A binder at this site on bacterial DinB, a damage-inducible protein, had to deal with a surface where charged and oily groups lay side by side. Arginines, a lysine and acidic residues sat among phenylalanines, a leucine and prolines, so covering the nonpolar parts also meant accommodating the charges next door.

Target sequence: MPMTYSYVAIPDAEVPRASAPVFQHLLNTYASETNKVVSIWREFKSAELPFRPHPRSSTVEDIFKHQLLSERRFFGEFLGVPEPPPAQVPPVGQTPEDFIARMRELALPRMSFLASQSEKWWLEVVPFFDVRRERIWVFWRRVLHTAHHRTQLTVYLRLLGKDVPSTYGPTADVTWTGADPTQTVEAAGRG

Starting minibinder, 63 residues: MNVEKMTTSELQFLYDAMKFGPEAAYSYGLSKKEIRENAKIARKATPEDLERVVRELERRGAL

Co-folded model of the target and the binder:
Amino acid sequence: MPMTYSYVAIPDAEVPRASAPVFQHLLNTYASETNKVVSIWREFKSAELPFRPHPRSSTVEDIFKHQLLSERRFFGEFLGVPEPPPAQVPPVGQTPEDFIARMRELALPRMSFLASQSEKWWLEVVPFFDVRRERIWVFWRRVLHTAHHRTQLTVYLRLLGKDVPSTYGPTADVTWTGADPTQTVEAAGRG
Amino acid sequence: MNVEKMTTSELQFLYDAMKFGPEAAYSYGLSKKEIRENAKIARKATPEDLERVVRELERRGAL
């Protein structure tokens, strides 16, 4: 059975083919990490968006907004993806469903832009604030930050007494019914 | 500019306003007065001020 997220914002069919085949896995990973994020996000109710575990911690809504705004910052400002201005990034409606729809809406043209880039483009060194880094390094820094906050939100789900969806295999709550992506290339690969 | 004493919302707005102008900046969590005041700060900010804002946002994990 194919691997199943609790919600698929970006189906495999919508992941574009990379012009640089050696970097196809970057687009595949971006899409799969997006699906993992939204699988977690959809488990929150609107009433839970103000929840924080501690007065000095971010709320659920803060984390949702940061994800969208930080992606716009990194992809737009350092990777040259055409992105809307920051004020236009959050959804007009502010339910979890609205945030999820917005994340998908922003991700699709981003993937199309990245798919058209050459191998040389990815390996080119560009300004990143006061240092210089390859574009691929900037990309991975942003993607890894996504995983960081996604994991943070799974702890929030536990504190709210909710089940945690499967993203990297079975959880205490959810049995993995498809091929485990950590065990085979076919299960993890999207090309 | 004393970035250590500014809220994360103020720093996010300043970053956006310096890069894109105040009208395009994300202003969540700021009052109208705070937006006006920080817009004035952004218009007078130097590249060194932007660098300080960036370092502080990074330190907070809010970049």

The binder's first helix lay against target Arg73, Glu77 and Pro86, and the following loop reached Lys65, Leu69 and Pro90. Its third helix and tail faced Phe74, Phe129, Asp130 and Arg141. Throughout, residues numbered up to 63 are the binder's and higher numbers are the target's. All structures and changes in binding came from computation, not experiment.

## Trial 1: Tyr15→Ile

Tyr15→Ile likely made the binder neither tighter nor looser than the starting design. The first-helix tyrosine had rested against target Arg73, Glu77 and Phe129 and hydrogen-bonded to Glu77. Isoleucine kept only Arg73, but new packing elsewhere, including Leu63 against target Phe78, may have compensated. Tyr15 stayed.

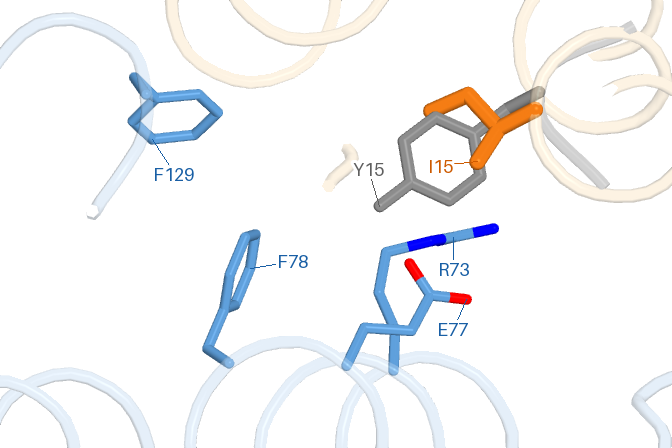
Tyr15→Ile near target Arg73, Glu77, Phe78 and Phe129, with the old side chain gray, the new one orange and target residues blue. These views use one predicted model apiece and draw its polar contacts as dashes; the description keeps to bonds found in a majority of the models.

## Trial 2: Tyr15→Ile, Asp16→Glu, Tyr28→Lys

Together, these mutations were predicted to weaken binding greatly, and no reliable complex emerged. Asp16 had formed a salt bridge with target Arg73, while loop residue Tyr28 had lain against Lys65. A longer acid might fit poorly, and a lysine might repel Lys65. Ile15 alone had been tolerated, but the individual effects here could not be separated.

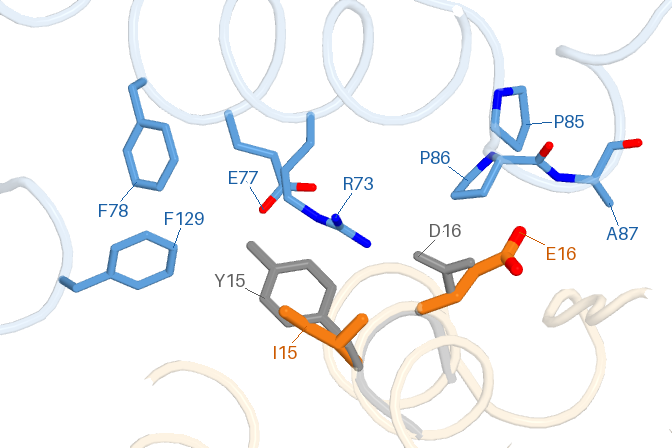
Tyr15→Ile and Asp16→Glu, overlaid on the earlier pose, near target Arg73, Glu77 and Pro86.

## Trial 3: Phe20→Met

Predicted binding after Phe20→Met was stronger. The first-helix ring had touched target Arg72, Glu77 and Pro86, whereas methionine settled against Pro85 and Pro86. Its flexible, nonpolar chain plausibly suited the proline rings. Tyr26 also gained target Ala87, and Tyr28 shifted from Lys65 to Leu69. This became the working design.

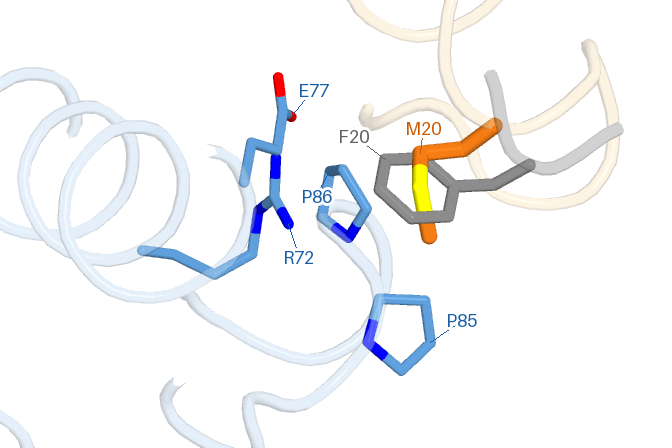
Phe20→Met beside target Arg72, Glu77, Pro85 and Pro86.

## Trial 4: Tyr15→Arg

Against the working design, Tyr15→Arg was computed to be far weaker, with no dependable pose. Arginine could in principle pair with target Glu77, the tyrosine's hydrogen-bond partner. However, the ring had also lain on Arg73, so repulsion between positive charges was a plausible cause.

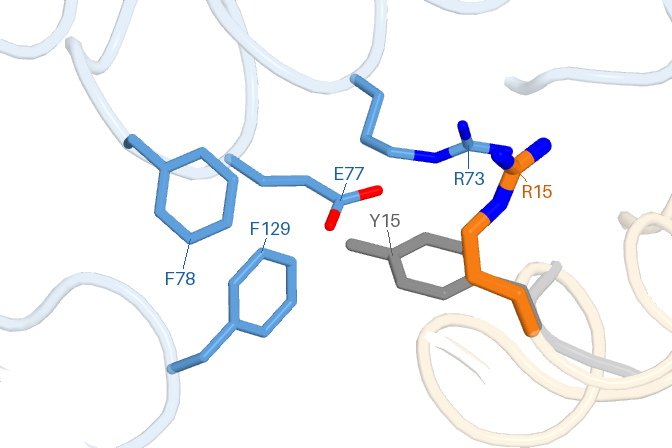
Tyr15→Arg, overlaid on the earlier pose, near target Arg73, Glu77, Phe78 and Phe129.

## Trial 5: Tyr28→Glu

Tyr28→Glu gave what was likely a much poorer binder than the working design. The loop tyrosine had covered target Leu69, and the variant could not be placed with confidence. A carboxylate is costly to strip of water and makes a poor partner for leucine, which may have outweighed any attraction to nearby Lys65 or Arg73.

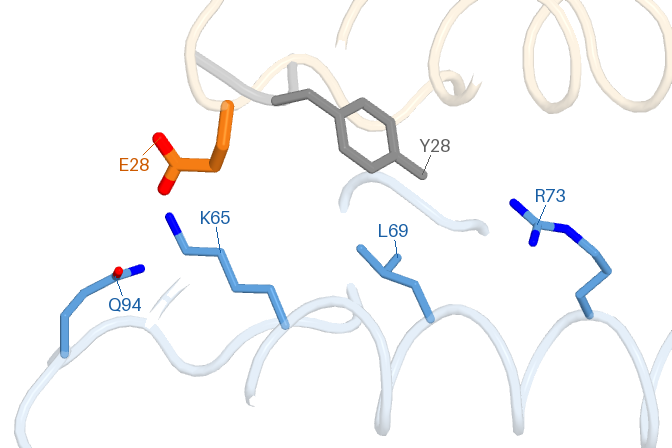
Tyr28→Glu, overlaid on the earlier pose, near target Lys65, Leu69 and Arg73.

## Trial 6: Val54→Ala

Incorporating Val54→Ala was predicted to boost affinity. Both side chains touched target Phe129 from the third helix, and the only other change was the loss of Lys19's salt bridge to target Glu77. The contacts did not explain the gain, though a smaller residue may have let the helix sit more comfortably. Ala54 joined Met20 in the working design.

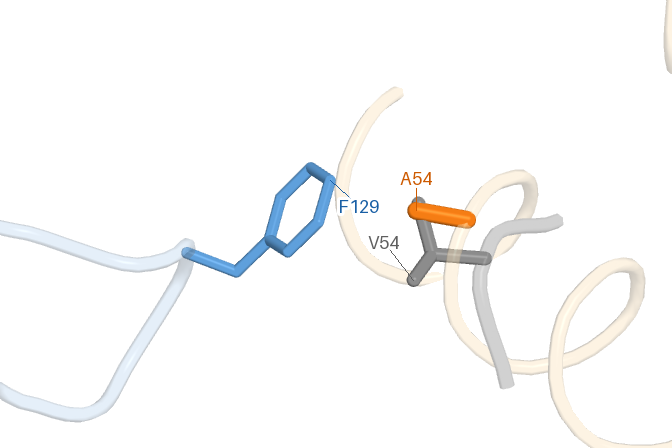
Val54→Ala against target Phe129.

## Trial 7: Gln12→Asp

Gln12→Asp likely made the binder far looser than the working design. On paper it looked attractive, since a hydrogen bond from the first helix to target Arg73 became a salt bridge. But Asp16 now sat close to target Glu77, acid against acid. That repulsion may have cost more than the new pairing returned.

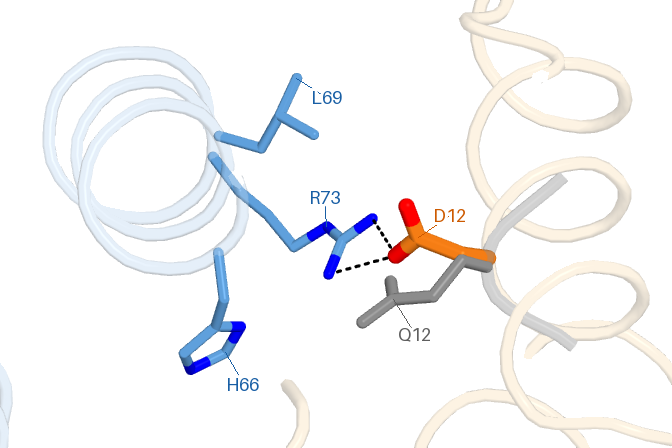
Gln12→Asp near target His66, Leu69 and Arg73.

## Trial 8: Leu63→Tyr

Leu63→Tyr left predicted binding about where it was. The C-terminal leucine had nestled among target Arg73, Phe74 and Phe129, with backbone hydrogen bonds to Ser70 and Arg73. Tyrosine kept that packing and added Phe78, but lost the backbone bond to Arg73. Elsewhere, target Glu77 exchanged its hydrogen bond with Tyr15 for a salt bridge with Lys19. The gains and losses apparently balanced, and Leu63 stayed.

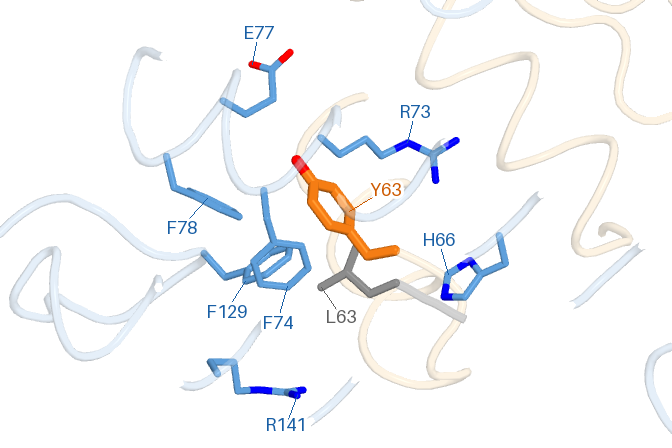
Leu63→Tyr among target Arg73, Phe74, Phe78 and Phe129.

## Trial 9: Tyr15→Trp, Glu51→Lys, Arg55→Asn

Modelled binding after these three mutations was weaker. Tryptophan preserved the hydrogen bond to target Glu77 but traded Phe129 for Phe78, and Gln12 lost its bond to Arg73. In the third helix, Glu51 and Arg55 had only grazed the target. Lys51 found no stable partner, while Asn55 hydrogen-bonded to Asp130. No single mutation could be blamed, and none was kept.

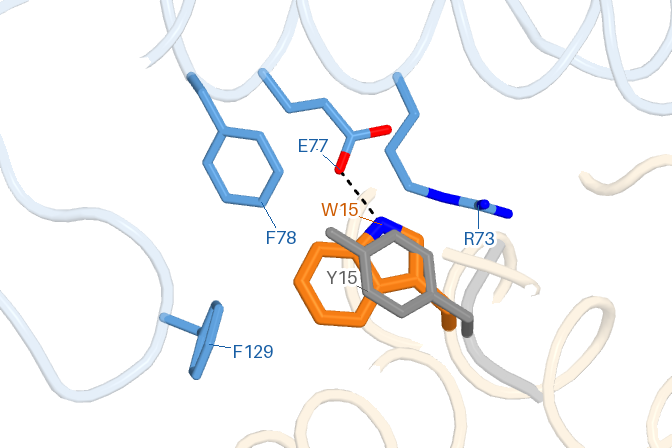
Tyr15→Trp near target Arg73, Glu77, Phe78 and Phe129.

## Trial 10: Ala54→Leu, Leu57→Trp, Leu63→Phe

Compared with the working design, this combination was predicted to be far weaker and gave no trustworthy binding mode. All three mutations added bulk to the third helix and tail, where Ala54 had met target Phe129, Leu57 had brushed Arg73, and Leu63 had sat against both. Crowding was a reasonable guess, although Tyr63 had shown that a ring at the terminus could fit by itself.

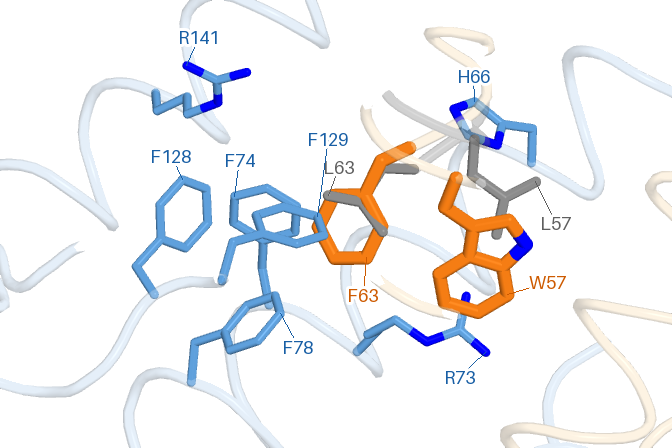
Leu57→Trp and Leu63→Phe near target Arg73, Phe74, Phe78 and Phe129.

## Trial 11: Tyr26→Trp

Tyr26→Trp produced what was likely a much poorer binder. This loop tyrosine had fitted among target Lys65, Leu69, Pro86, Ala87 and Pro90 while hydrogen-bonding to Lys65. With tryptophan, the predicted complex became uncertain. The indole is larger and lacks the hydroxyl, so both shape and polarity may have been mismatched.

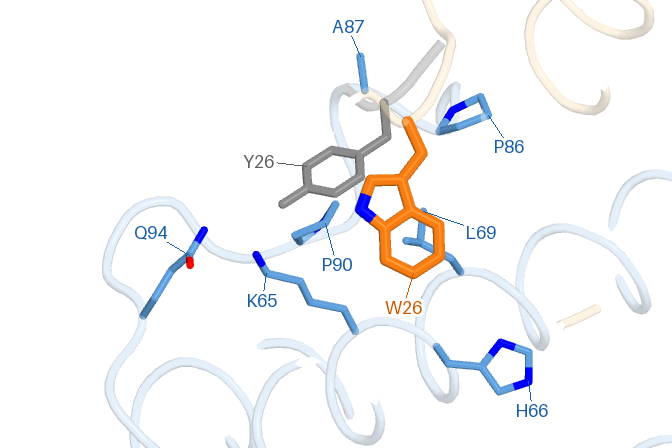
Tyr26→Trp, overlaid on the earlier pose, among target Lys65, Leu69, Pro86, Ala87 and Pro90.

## Trial 12: Asp16→Asn, Tyr28→Phe, Arg55→His

Incorporating this set was expected to reduce affinity sharply, and no convincing pose was found. Asn16 removed the charge that had paired with target Arg73, Phe28 removed the hydroxyl from the ring covering Leu69, and His55 replaced an arginine only lightly touching Asp130. The salt bridge was the most obvious chemical loss, but its role was not isolated.

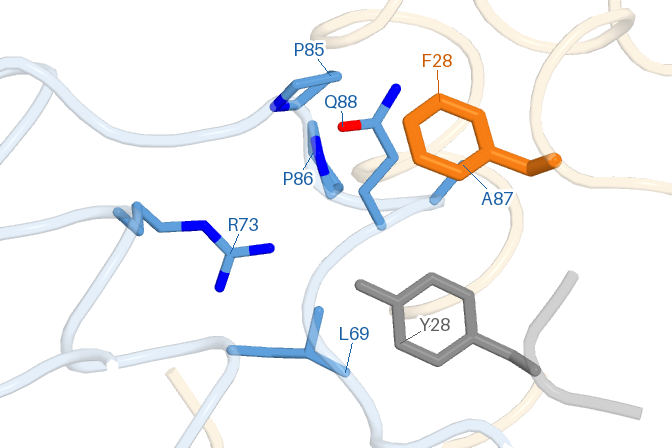
Tyr28→Phe, overlaid on the earlier pose, near target Leu69, Arg73 and Pro86.

## Trial 13: Gln12→Glu

Gln12→Glu likely made the binder much looser than the working design, leaving its placement unresolved. Glutamate has nearly the same shape as the glutamine that had hydrogen-bonded to target Arg73, which pointed to charge as the difficulty. As with Asp12, another acid near Asp16 seemed unwelcome in this version of the binder.

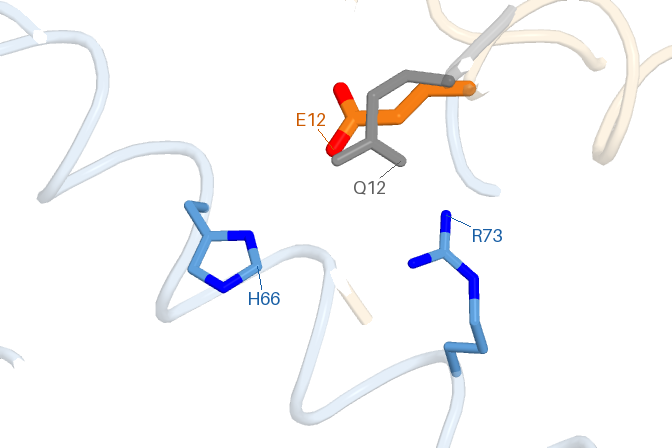
Gln12→Glu, overlaid on the earlier pose, near target His66 and Arg73.

## Trial 14: Gln12→Asp, Met20→Phe, Glu51→Asn

These mutations together were predicted to strengthen binding. Asp12 formed a salt bridge with target Arg73, this time without Asp16 coming close to Glu77. The restored Phe20 again lay on Arg72, Glu77 and Pro86. Asn51 rested against target Asp130, replacing an acid with a neutral amide, and the third helix gained packing through Arg55 on Phe129 and Glu58 on Phe128 and Phe129.

Asp12 alone had been strongly disfavored, and methionine had earlier beaten Phe20, so the mutations apparently depended on their context. None could take individual credit. All three entered the working design alongside Ala54.

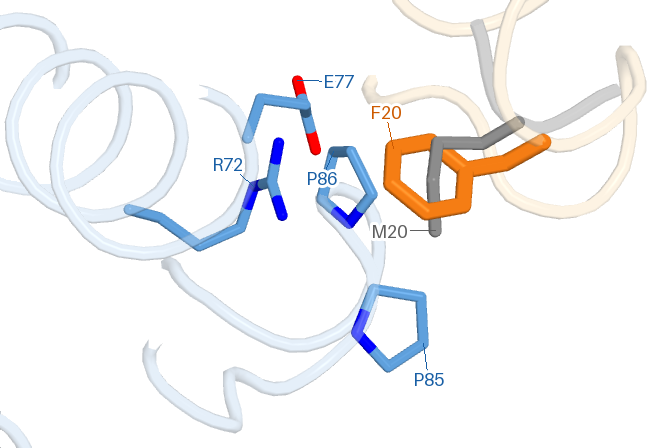
Met20→Phe beside target Arg72, Glu77, Pro85 and Pro86.

## Trial 15: Leu63→Ser

Computed binding after Leu63→Ser was far weaker. By now the leucine touched target Arg73, Phe74, Phe78, Phe128 and Phe129. Serine retained only Phe129 and the backbone bond to Ser70, and nearby Gly61 lost its backbone bond to target His145. Since tyrosine had been tolerated, this aromatic pocket seemed to need a substantial nonpolar surface, which serine could not supply.

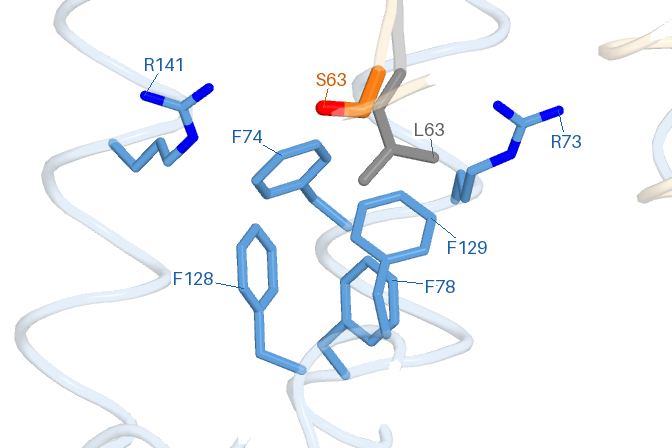
Leu63→Ser among target Arg73, Phe74, Phe78, Phe128 and Phe129.

## Trial 16: Asp12→Tyr

Set against the working design, Asp12→Tyr was predicted to be much weaker. Tyrosine packed against target His66 and hydrogen-bonded to it, but the salt bridge to Arg73 was gone. The third helix also lost some contact with target Phe128, Phe129 and Asp130. The new partner apparently could not repay those losses.

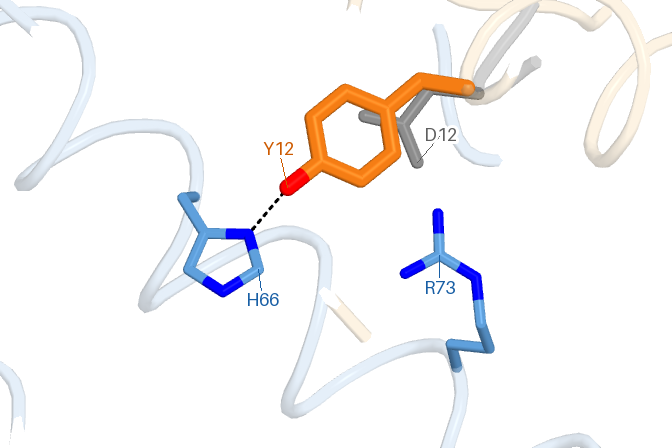
Asp12→Tyr near target His66 and Arg73.

## Trial 17: Tyr15→Arg

Tyr15→Arg in this background likely gave a poorer binder than the working design. Unlike in trial 4, a pose was available to inspect. Arginine replaced the hydrogen bond to target Glu77 with a salt bridge, but it also lay against the like-charged Arg73, and Asp16 came close to Glu77. Those repulsions probably outweighed the new pairing, and Tyr15 stayed.

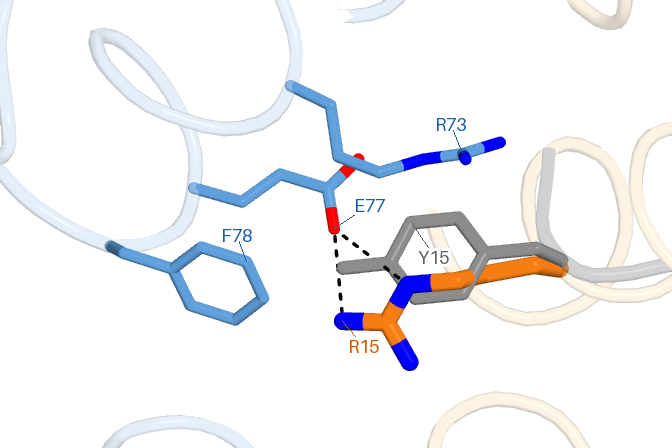
Tyr15→Arg near target Arg73, Glu77 and Phe78.

## The overall design and the target's preferences

The best design came from trial 14 and differed from the start by Gln12→Asp, Glu51→Asn and Val54→Ala. It was predicted to bind far better than the starting design, with a confidently modelled interface.

Final sequence: MNVEKMTTSELDFLYDAMKFGPEAAYSYGLSKKEIRENAKIARKATPEDLNRVARELERRGAL

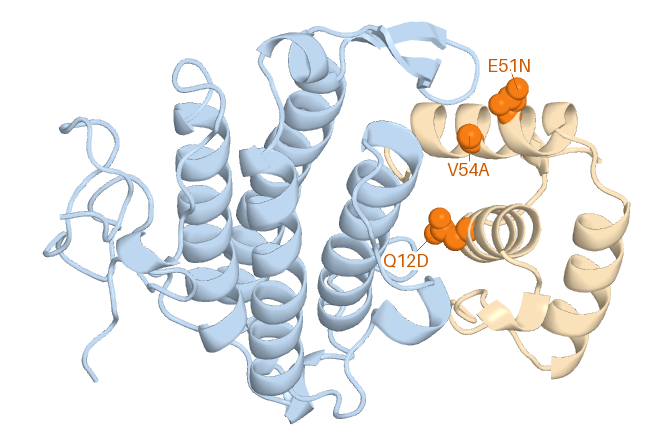
The whole final complex, with the target pale blue, the binder pale orange and side chains that differ from the start as orange spheres.

The predictions favored a binder organized around target Arg73, with Asp16 and Asp12 supplying salt bridges, although Asp12 succeeded only in combination with Phe20 and Asn51. Position 15, between Arg73 and Glu77, was best left uncharged, with tyrosine or isoleucine. Position 20 suited a nonpolar group against Pro86, phenylalanine or methionine depending on context. In the loop, Tyr26 and Tyr28 covered the patch around Leu69.

At the other end, the predictions favored a small residue at 54 against Phe129 and a large hydrophobic one at 63 in the phenylalanine pocket. The best design also placed neutral Asn51 beside Asp130 and paired Arg55 with Asp130 and Glu58 with Arg141, though these were not tested singly.

The choices to avoid were glutamate or tyrosine at 12, arginine at 15, tryptophan at 26, glutamate at 28, serine at 63, and simultaneous enlargement of 54, 57 and 63. On this mixed surface, a new salt bridge alone was not enough to improve predicted binding when it also brought like charges together.